Substitutions in an antibody Fv modeled against Anaerotruncus acylphosphatase

The target was acylphosphatase from Anaerotruncus: MQKIRWYVLVSGRVQDVGFRFFSRCLALLGGLTGWVRNRPDGRVELEIQGPQDRVNTFLRRMKKGTRRVQVETVETEPRETLPNEKHFIVRYDDI

The starting Fv, numbered sequentially along each chain, was: VH: EVQLVESGGGLVQPGGSLRLSCAASGFTFSLFDMHWVRQAPGKGLEWVSAILGADGKTYYADSVKGRFTISRDNSKNTLYLQMNSLRAEDTAVYYCARFLFVGKLLGSNGNVWGQGTLVTVSS VL: DIQMTQSPSSLSASVGDRVTITCQASQDIEDELNWYQQKPGKAPKLLIYDAKKLETGVPSRFSGSGSGTDFTFTISSLQPEDIATYYCQQYYDYPYTFGQGTKVEIK

Modelled complex:
Amino acid sequence: MQKIRWYVLVSGRVQDVGFRFFSRCLALLGGLTGWVRNRPDGRVELEIQGPQDRVNTFLRRMKKGTRRVQVETVETEPRETLPNEKHFIVRYDDI
Amino acid sequence: EVQLVESGGGLVQPGGSLRLSCAASGFTFSLFDMHWVRQAPGKGLEWVSAILGADGKTYYADSVKGRFTISRDNSKNTLYLQMNSLRAEDTAVYYCARFLFVGKLLGSNGNVWGQGTLVTVSS
Amino acid sequence: DIQMTQSPSSLSASVGDRVTITCQASQDIEDELNWYQQKPGKAPKLLIYDAKKLETGVPSRFSGSGSGTDFTFTISSLQPEDIATYYCQQYYDYPYTFGQGTKVEIK
């Protein structure tokens, strides 16, 4: 099964509103791997990897947000896949 | 610079065949879904076909199913459209396009079109 | 298939006028709708994506609104360079489909 990988940069009301947990839940439902973290500039960045149809579902659902998560922009960039990635990891700021 | 350049258009008789090519440059072709869109002279835009980047799954408009075949050669960065059993109503400018599914590309426009190639189906 | 019904088919307006074009989908497409501008002899240019969002470099006089089945494209103050044909296009499901187009002219 061929996999794709995207870097994703998300703006809006997306920090301190449960976005990273929301992303992890979506990734687990799709069997997807990658990581998510807050940026110092208020945006959230992530990488998501898996079958194209499942990654596309992740992105469509992610842009809808939740009551607290309000996604304004989604910017993407393709990345090379990682053959041994098994998990979707939430990364936290240490500041 | 991202570019899409179509070729292979021309004059063909009804019932004939033609293969269009689209040369892609300036991006990692294999990672993107690719599309054909056509426009008959003086008419609107009509989506024709798509091929997905990862699994190569294909989709067709009903007007072309069974007659047209989309394909790609990732080693040559080239998209193809094989057109068989051509009809007069297939006369159009054919555009190659890269469309994004969601959002936009970081640092660039995600939606890229070629300049088109004319196919004329006429006796 | 999802049918996209666009209206009007053509319009004439004066420079500075507000111009409104509508697009109706035959089923719920959420916000997965593009608006394109096409000038004669050119490939279409994306103006609005996700129903409401402005593409990079597009002037702010262009806007979009709506969700579900009913969508609106607006030029807040028509300029001479806005003479073109405008298309909506859904990307919710295959086959992708376009509206019939709206030709915009200056009086």
């Amino acid at each position: 099964m061929q996999k794709i990988r995207w870097y994703v940069l998300v703006s809006g009301r997306v920090q301190d509103v449960g976005f990273r947990f929301f992303s992890r839940c979506l990734a687990l439902l799709g069997g997807l791997t990658g990581w998510v973290r807050n940026r110092p500039d208020g945006r959230v960045e992530l990488e998501i990897q898996g079958p194209q149809d499942r990654v596309n579902t992740f992105l469509r659902r992610m842009k809808k947000g939740t009551r607290r998560v309000q996604v304004e922009t989604v910017e993407t960039e393709p990345r090379e896949t990682l053959p041994n990635e098994k998990h979707f990891i939430v990364r936290y700021d240490d500041i | 610079e991202v570019q899409l350049v179509e070729s292979g258009g021309g004059l063909v008789q009804p019932g004939g065949s033609l293969r269009l090519s689209c040369a892609a440059s300036g991006f990692t072709f294999s990672l993107f879904d690719m599309h054909w869109v056509r426009q008959a002279p003086g008419k609107g835009l009509e989506w024709v076909s798509a091929i997905l980047g990862a699994d190569g799954k294909t989709y067709y408009a009903d007007s072309v199913k069974g007659r047209f075949t989309i394909s790609r050669d990732n080693s040559k960065n080239t998209l193809y459209l094989q057109m068989n059993s051509l009809r007069a109503e297939d006369t159009a400018v054919y555009y190659c396009a890269r469309f994004l599914f969601v959002g936009k590309l970081l640092g660039s426009n995600g939606n890229v079109w070629g300049q088109g190639t004319l196919v004329t189906v006429s006796s | 298939d999802i049918q996209m019904t666009q209206s009007p088919s053509s319009l004439s307006a004066s420079v500075g006028d507000r111009v409104t074009i509508t697009c109706q989908a035959s089923q719920d497409i959420e916000d997965e709708l593009n608006w394109y501008q096409q000038k004669p002899g050119k490939a279409p240019k994306l103006l609005i994506y996700d129903a409401k969002k402005l593409e990079t470099g597009v002037p702010s006089r262009f806007s979009g609104s709506g969700s579900g089945t009913d969508f609106t494209f607006t030029i807040s103050s028509l300029q001479p360079e806005d003479i073109a044909t405008y298309y909506c296009q859904q990307y919710y499901d295959y086959p992708y489909t376009f509206g019939q187009g709206t030709k915009v002219e200056i009086k």

All structures and binding effects were computed, and none was tested by experiment.

The first step changed G to L at heavy position 103 and E to S at light position 30. The glycine had grazed target V74, and the glutamate had formed a salt bridge with target K64. The result was a large predicted loss. The variant could not be placed reliably, possibly because of added bulk in the heavy CDR3 loop, the missing charge, or both.

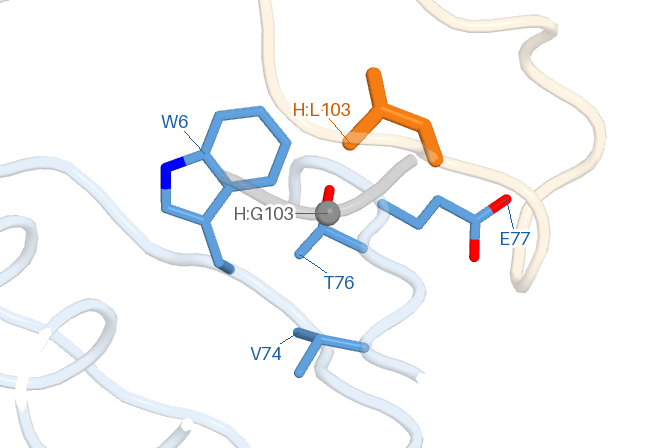
G to L at heavy position 103 is overlaid on the parent pose near target V74 and T76, with the old residue gray, the new orange and the target's blue. In every panel, a dashed line is a polar contact in that particular model; the text follows the consensus of the predictions, so the two can differ.

The second step combined G to F at heavy position 103 with L to K at heavy position 106. The leucine had rested against target Y7, E75 and E77, with its backbone hydrogen-bonded to that of target T76. This pair came out far behind in the prediction. No dependable complex emerged, again suggesting little room at heavy 103, although the lysine may have contributed.

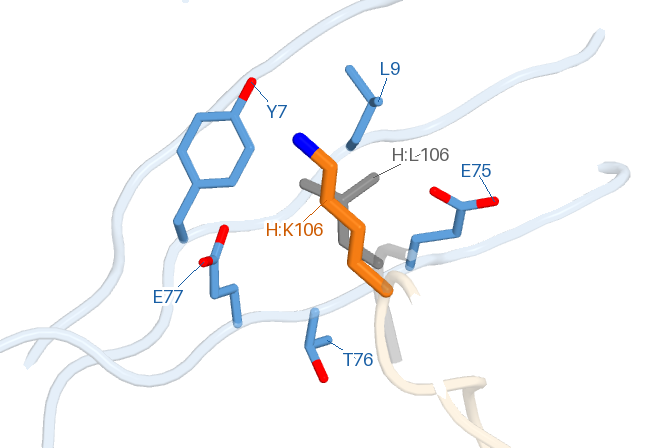
L to K at heavy position 106 is shown with target Y7, E75, T76 and E77.

The third step changed E to K at light position 32 and Y to T at light position 92. The glutamate had formed salt bridges with target R60 and K63, and the tyrosine's backbone had hydrogen-bonded to the same arginine. The variant was far inferior by the score. Its binding mode was uncertain, plausibly because the lysine faced like charges on the target helix.

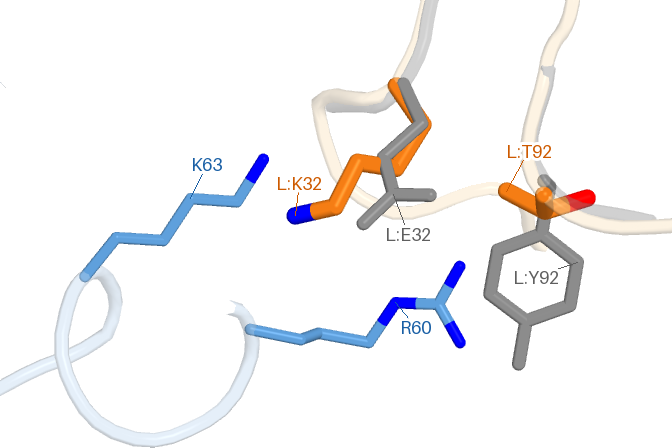
E to K at light position 32 and Y to T at light position 92 are overlaid on the parent pose beside target R60 and K63.

The fourth step paired L to E at heavy position 52, which contacted target Q52, with L to R at heavy position 106, beside target Y7, E75 and E77. It gave a predicted loss. The glutamate still met target Q52, and the arginine kept the backbone bond while forming salt bridges with target E75 and E77, but light Y92 lost its bond to target R60. The new ion pairs may not have repaid the cost of removing water from charged groups.

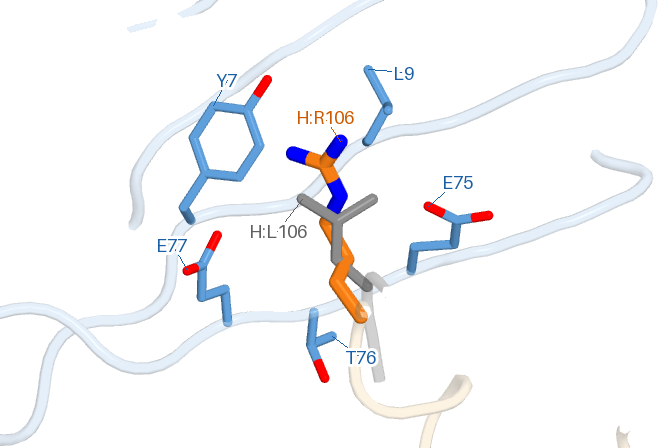
L to R at heavy position 106 is shown with target Y7, E75, T76 and E77.

In the fifth step, L to M at heavy position 100, which lightly touched target T76, accompanied L to Q at heavy position 106, on the same target strand. The design fell far behind the parent in the prediction. It had no trustworthy pose, so contacts could not explain the result.

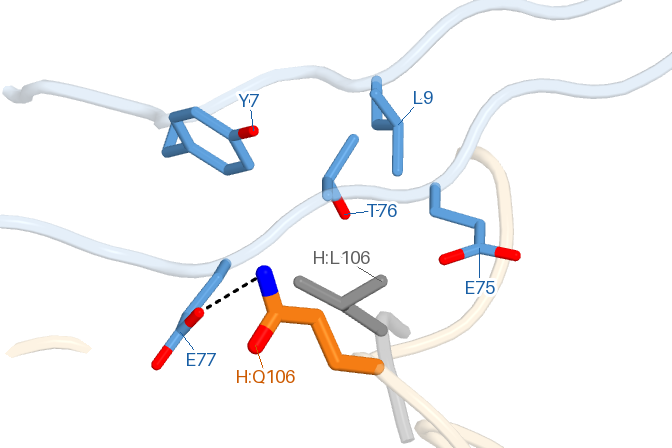
L to Q at heavy position 106 appears beside target Y7, E75, T76 and E77.

The sixth step changed A to S at heavy position 54 and G to A at heavy position 103. The original alanine had contacted target Q52 and hydrogen-bonded to it through its backbone, while the glycine lay near target V74. A large predicted loss followed, with no reliable placement. Every replacement of heavy G103 had ended this way, suggesting a need for glycine's size or backbone freedom, though none was tested alone.

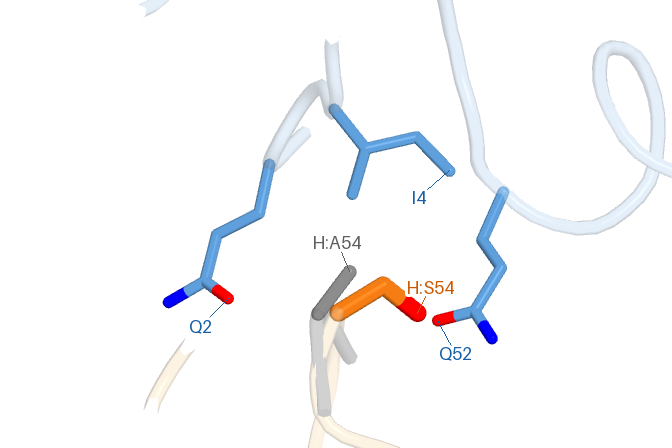
A to S at heavy position 54 is overlaid on the parent pose near target Q2, I4 and Q52.

The seventh step changed G to P at heavy position 53, which grazed target Q52, and E to D at light position 30, the partner of target K64. The variant came out ahead in the prediction and became the parent. The aspartate kept the salt bridge, and the proline brushed target I4 and Q52. Heavy A54 gave up its interactions with target Q52 for contact with target Q2, and heavy L100 replaced heavy F32 against target W6. Proline may have stiffened heavy CDR2 usefully, but its effect could not be separated from that of the shorter acid.

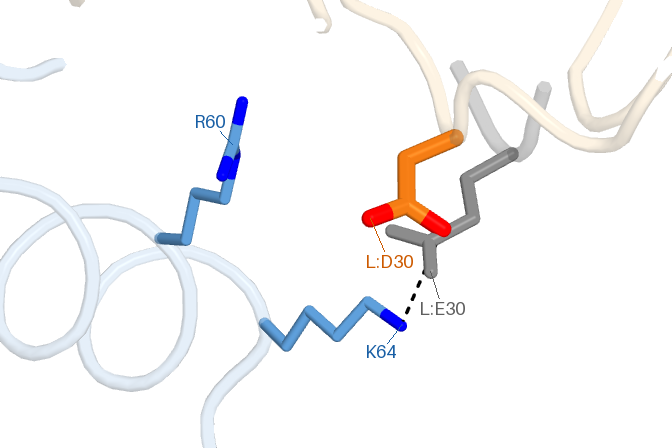
E to D at light position 30 is shown with target R60 and K64.

The eighth step combined K to N at heavy position 104 with E to W at light position 32. The lysine had lain against target E75 and paired its backbone with target V74 and T76; in this parent, the glutamate bridged to target R60. The variant was inferior by the score. The asparagine kept the backbone bonds but lost the E75 contact, and the tryptophan lay against target R60 and K63 without a salt bridge. Weaker charge complementarity at either site was a likely cause.

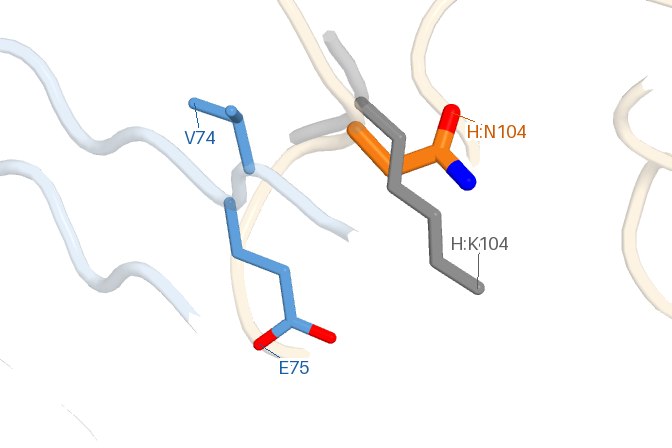
K to N at heavy position 104 is shown with target V74 and E75.

The ninth step changed L to N at heavy position 105 and D to W at light position 50. The leucine had made marginal contact with target W6 and T76 through P78, and the aspartate had formed a salt bridge with target K63. The predicted loss was large. No clear binding mode remained, perhaps because a bulky ring had replaced an acid facing the target lysine, though the asparagine could also have mattered.

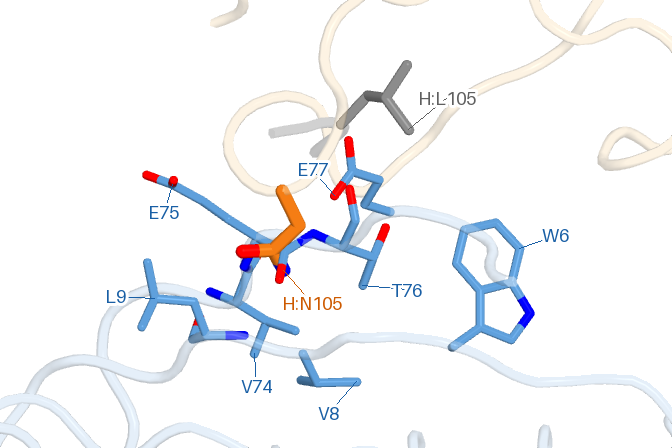
L to N at heavy position 105 is overlaid on the parent pose near target W6, T76 and E77.

The tenth step changed D to N at light position 31 and D to V at light position 50, both salt-bridge partners of target K63. This design was far inferior by the score and could not be positioned with confidence. Both substitutions removed negative charge, suggesting that the acidic cluster around that lysine helped anchor the light chain.

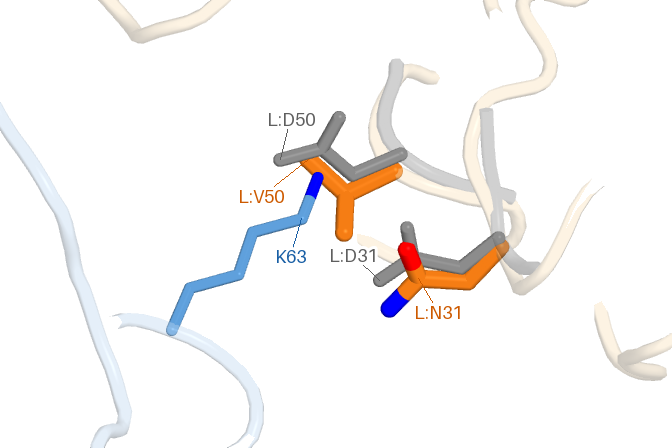
D to N at light position 31 and D to V at light position 50 are overlaid on the parent pose beside target K63.

The eleventh step introduced L to Y at heavy position 31, which contacted target P78, and K to Y at heavy position 104, which paired with the backbone of target V74 and T76. It came out far behind in the prediction. Heavy Y31 reached target W6, P78 and R79 and hydrogen-bonded to the R79 backbone. Heavy Y104 lay against target T76 and P78, but both it and heavy L106 lacked the earlier backbone bonds. Disrupted strand pairing probably outweighed the added contacts.

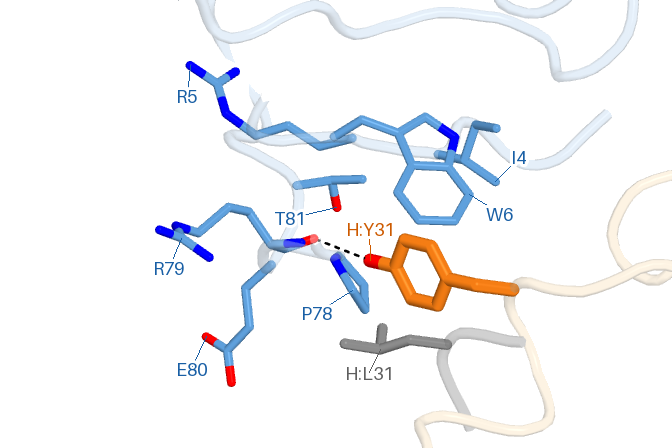
L to Y at heavy position 31 is shown with target W6, P78 and R79.

The twelfth step changed F to M at heavy position 32, next to target P78, and L to F at heavy position 106, next to target Y7, E75 and E77. The outcome was a predicted loss. The methionine added contact with target W6 as heavy L100 lost it. The phenylalanine reached target L9 but gave up target Y7 and the backbone bond to target T76, so the ring may have fitted the strand less well than leucine.

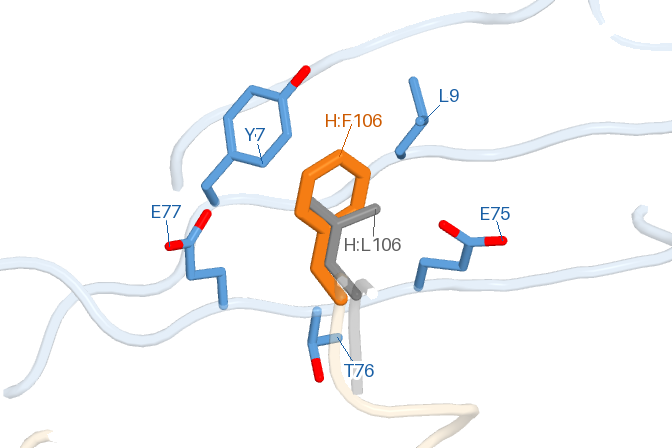
L to F at heavy position 106 appears with target Y7, L9 and E75 through E77.

The thirteenth step paired D to I at heavy position 55 with Y to D at light position 91. The heavy aspartate had contacted target Q2, including a hydrogen bond from its backbone, and the tyrosine had skimmed target R60. By the score, the variant was far inferior. Its placement was unresolved, leaving no contacts from which to assign a cause.

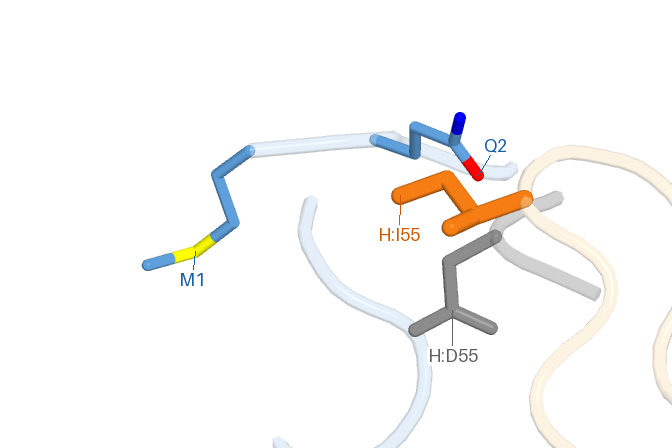
D to I at heavy position 55 is overlaid on the parent pose near target M1 and Q2.

The fourteenth step changed D to Q at light position 30 and E to D at light position 32, which had formed salt bridges with target K64 and R60, respectively. It produced a large predicted loss. Light D32 bridged to both target R60 and K63, but light Q30 only brushed target R60, and heavy L100 left target W6. Losing the ion pair with target K64 was the likelier cause, consistent with the serine variant in the first step.

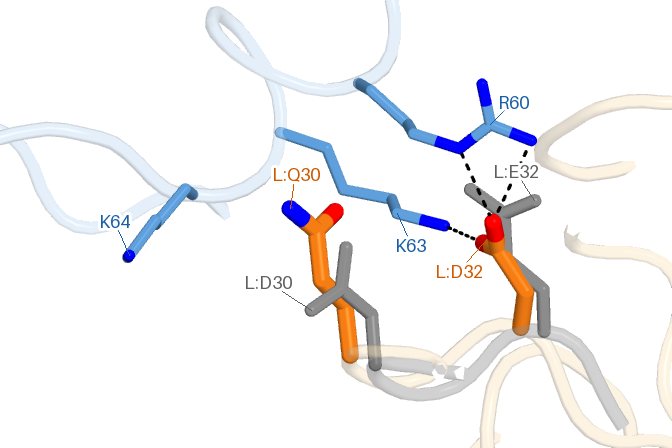
D to Q at light position 30 and E to D at light position 32 are shown with target R60, K63 and K64.

The fifteenth step changed L to R at heavy position 52, which contacted target Q52, and A to G at heavy position 54, which contacted target Q2 and K3. The variant was superior by the score and became the parent. The arginine kept the Q52 contact and added a salt bridge with target D53, while the glycine only grazed target Q2 through I4. Complementing target D53 plausibly helped and would fit the loss seen when heavy 52 was glutamate, although neither substitution was isolated.

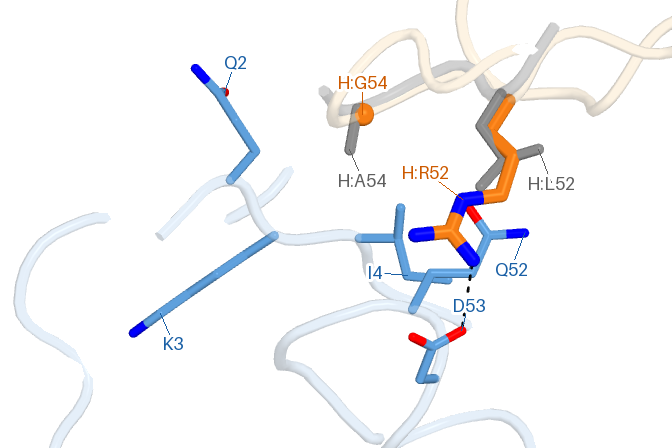
L to R at heavy position 52 and A to G at heavy position 54 are shown with target Q2, K3, Q52 and D53.

The sixteenth step combined S to G at heavy position 108, which had no persistent target contact, with K to H at light position 53, which hydrogen-bonded to the backbone of target E72. This yielded a predicted gain, and both substitutions were carried forward. The histidine kept that bond, the glycine still made no lasting contact, and heavy V102 lost contact with target L59. These contacts did not explain the gain.

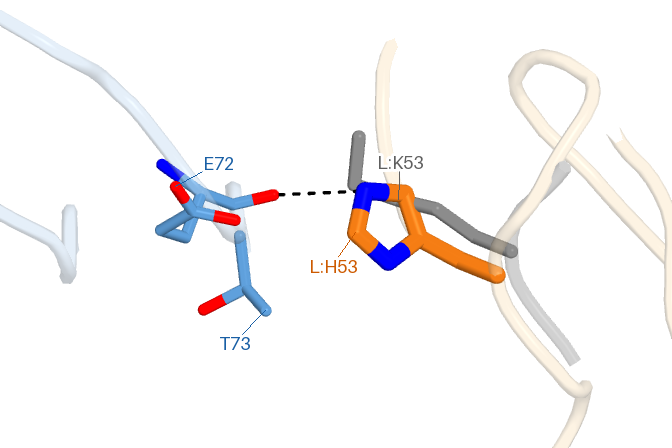
K to H at light position 53 is shown with target E72 and T73.

The seventeenth step changed L to N at heavy position 105, in marginal contact with target T76 through P78, and K to H at light position 52, which had no stable contact. It came out behind in the prediction, and the parent was retained. Contacts at both positions were unchanged, while heavy V102 regained target L59 and heavy L100 lost target W6, leaving the cause unclear. Because the complex survived this asparagine, the tryptophan became the stronger suspect in the ninth step, albeit on a different parent.

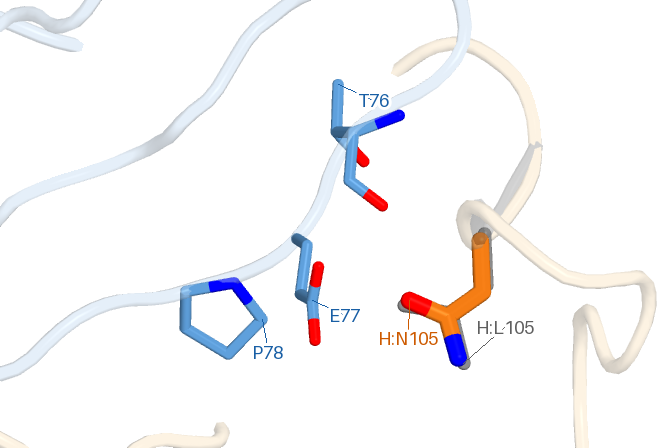
L to N at heavy position 105 is shown with target T76, E77 and P78.

The best design came from the sixteenth step. It carried heavy R52, P53, G54 and G108 with light D30 and H53, had a confidently modeled interface, and came out far ahead of the starting Fv in the prediction.

Its sequence was: VH: EVQLVESGGGLVQPGGSLRLSCAASGFTFSLFDMHWVRQAPGKGLEWVSAIRPGDGKTYYADSVKGRFTISRDNSKNTLYLQMNSLRAEDTAVYYCARFLFVGKLLGGNGNVWGQGTLVTVSS VL: DIQMTQSPSSLSASVGDRVTITCQASQDIDDELNWYQQKPGKAPKLLIYDAKHLETGVPSRFSGSGSGTDFTFTISSLQPEDIATYYCQQYYDYPYTFGQGTKVEIK

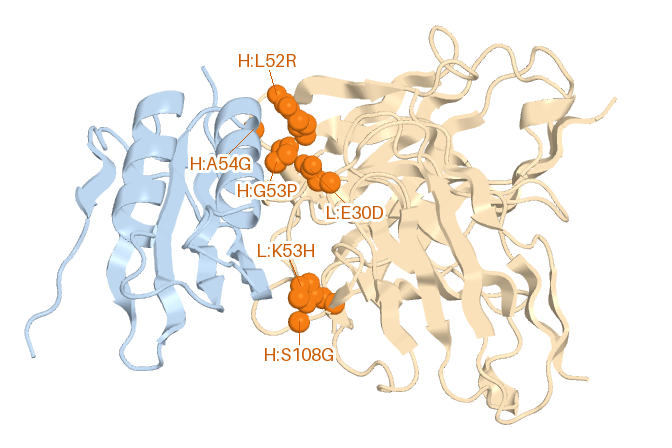
The final complex is shown with the target pale blue, the binder pale orange and the side chains that differ from the start as orange spheres.

Overall, the predictions favored light-chain acids facing the target's basic helix: D30 for target K64, D31 and D50 for target K63, and E32 for target R60. They also favored backbone pairing between heavy CDR3 and target V74 and T76, with glycine at heavy 103, lysine at heavy 104 and leucine at heavy 106. Hydrophobic heavy L31, F32 and L100 covered target P78 and W6. Near target Q52 and D53, the preferred heavy CDR2 had arginine at 52 followed by proline and glycine.

The predictions disfavored variants that neutralized or reversed the light-chain acids, enlarged heavy G103, replaced heavy L106 or gained side-chain contacts at the expense of backbone pairing. Because all substitutions were made in pairs, these preferences for single positions remained inferences.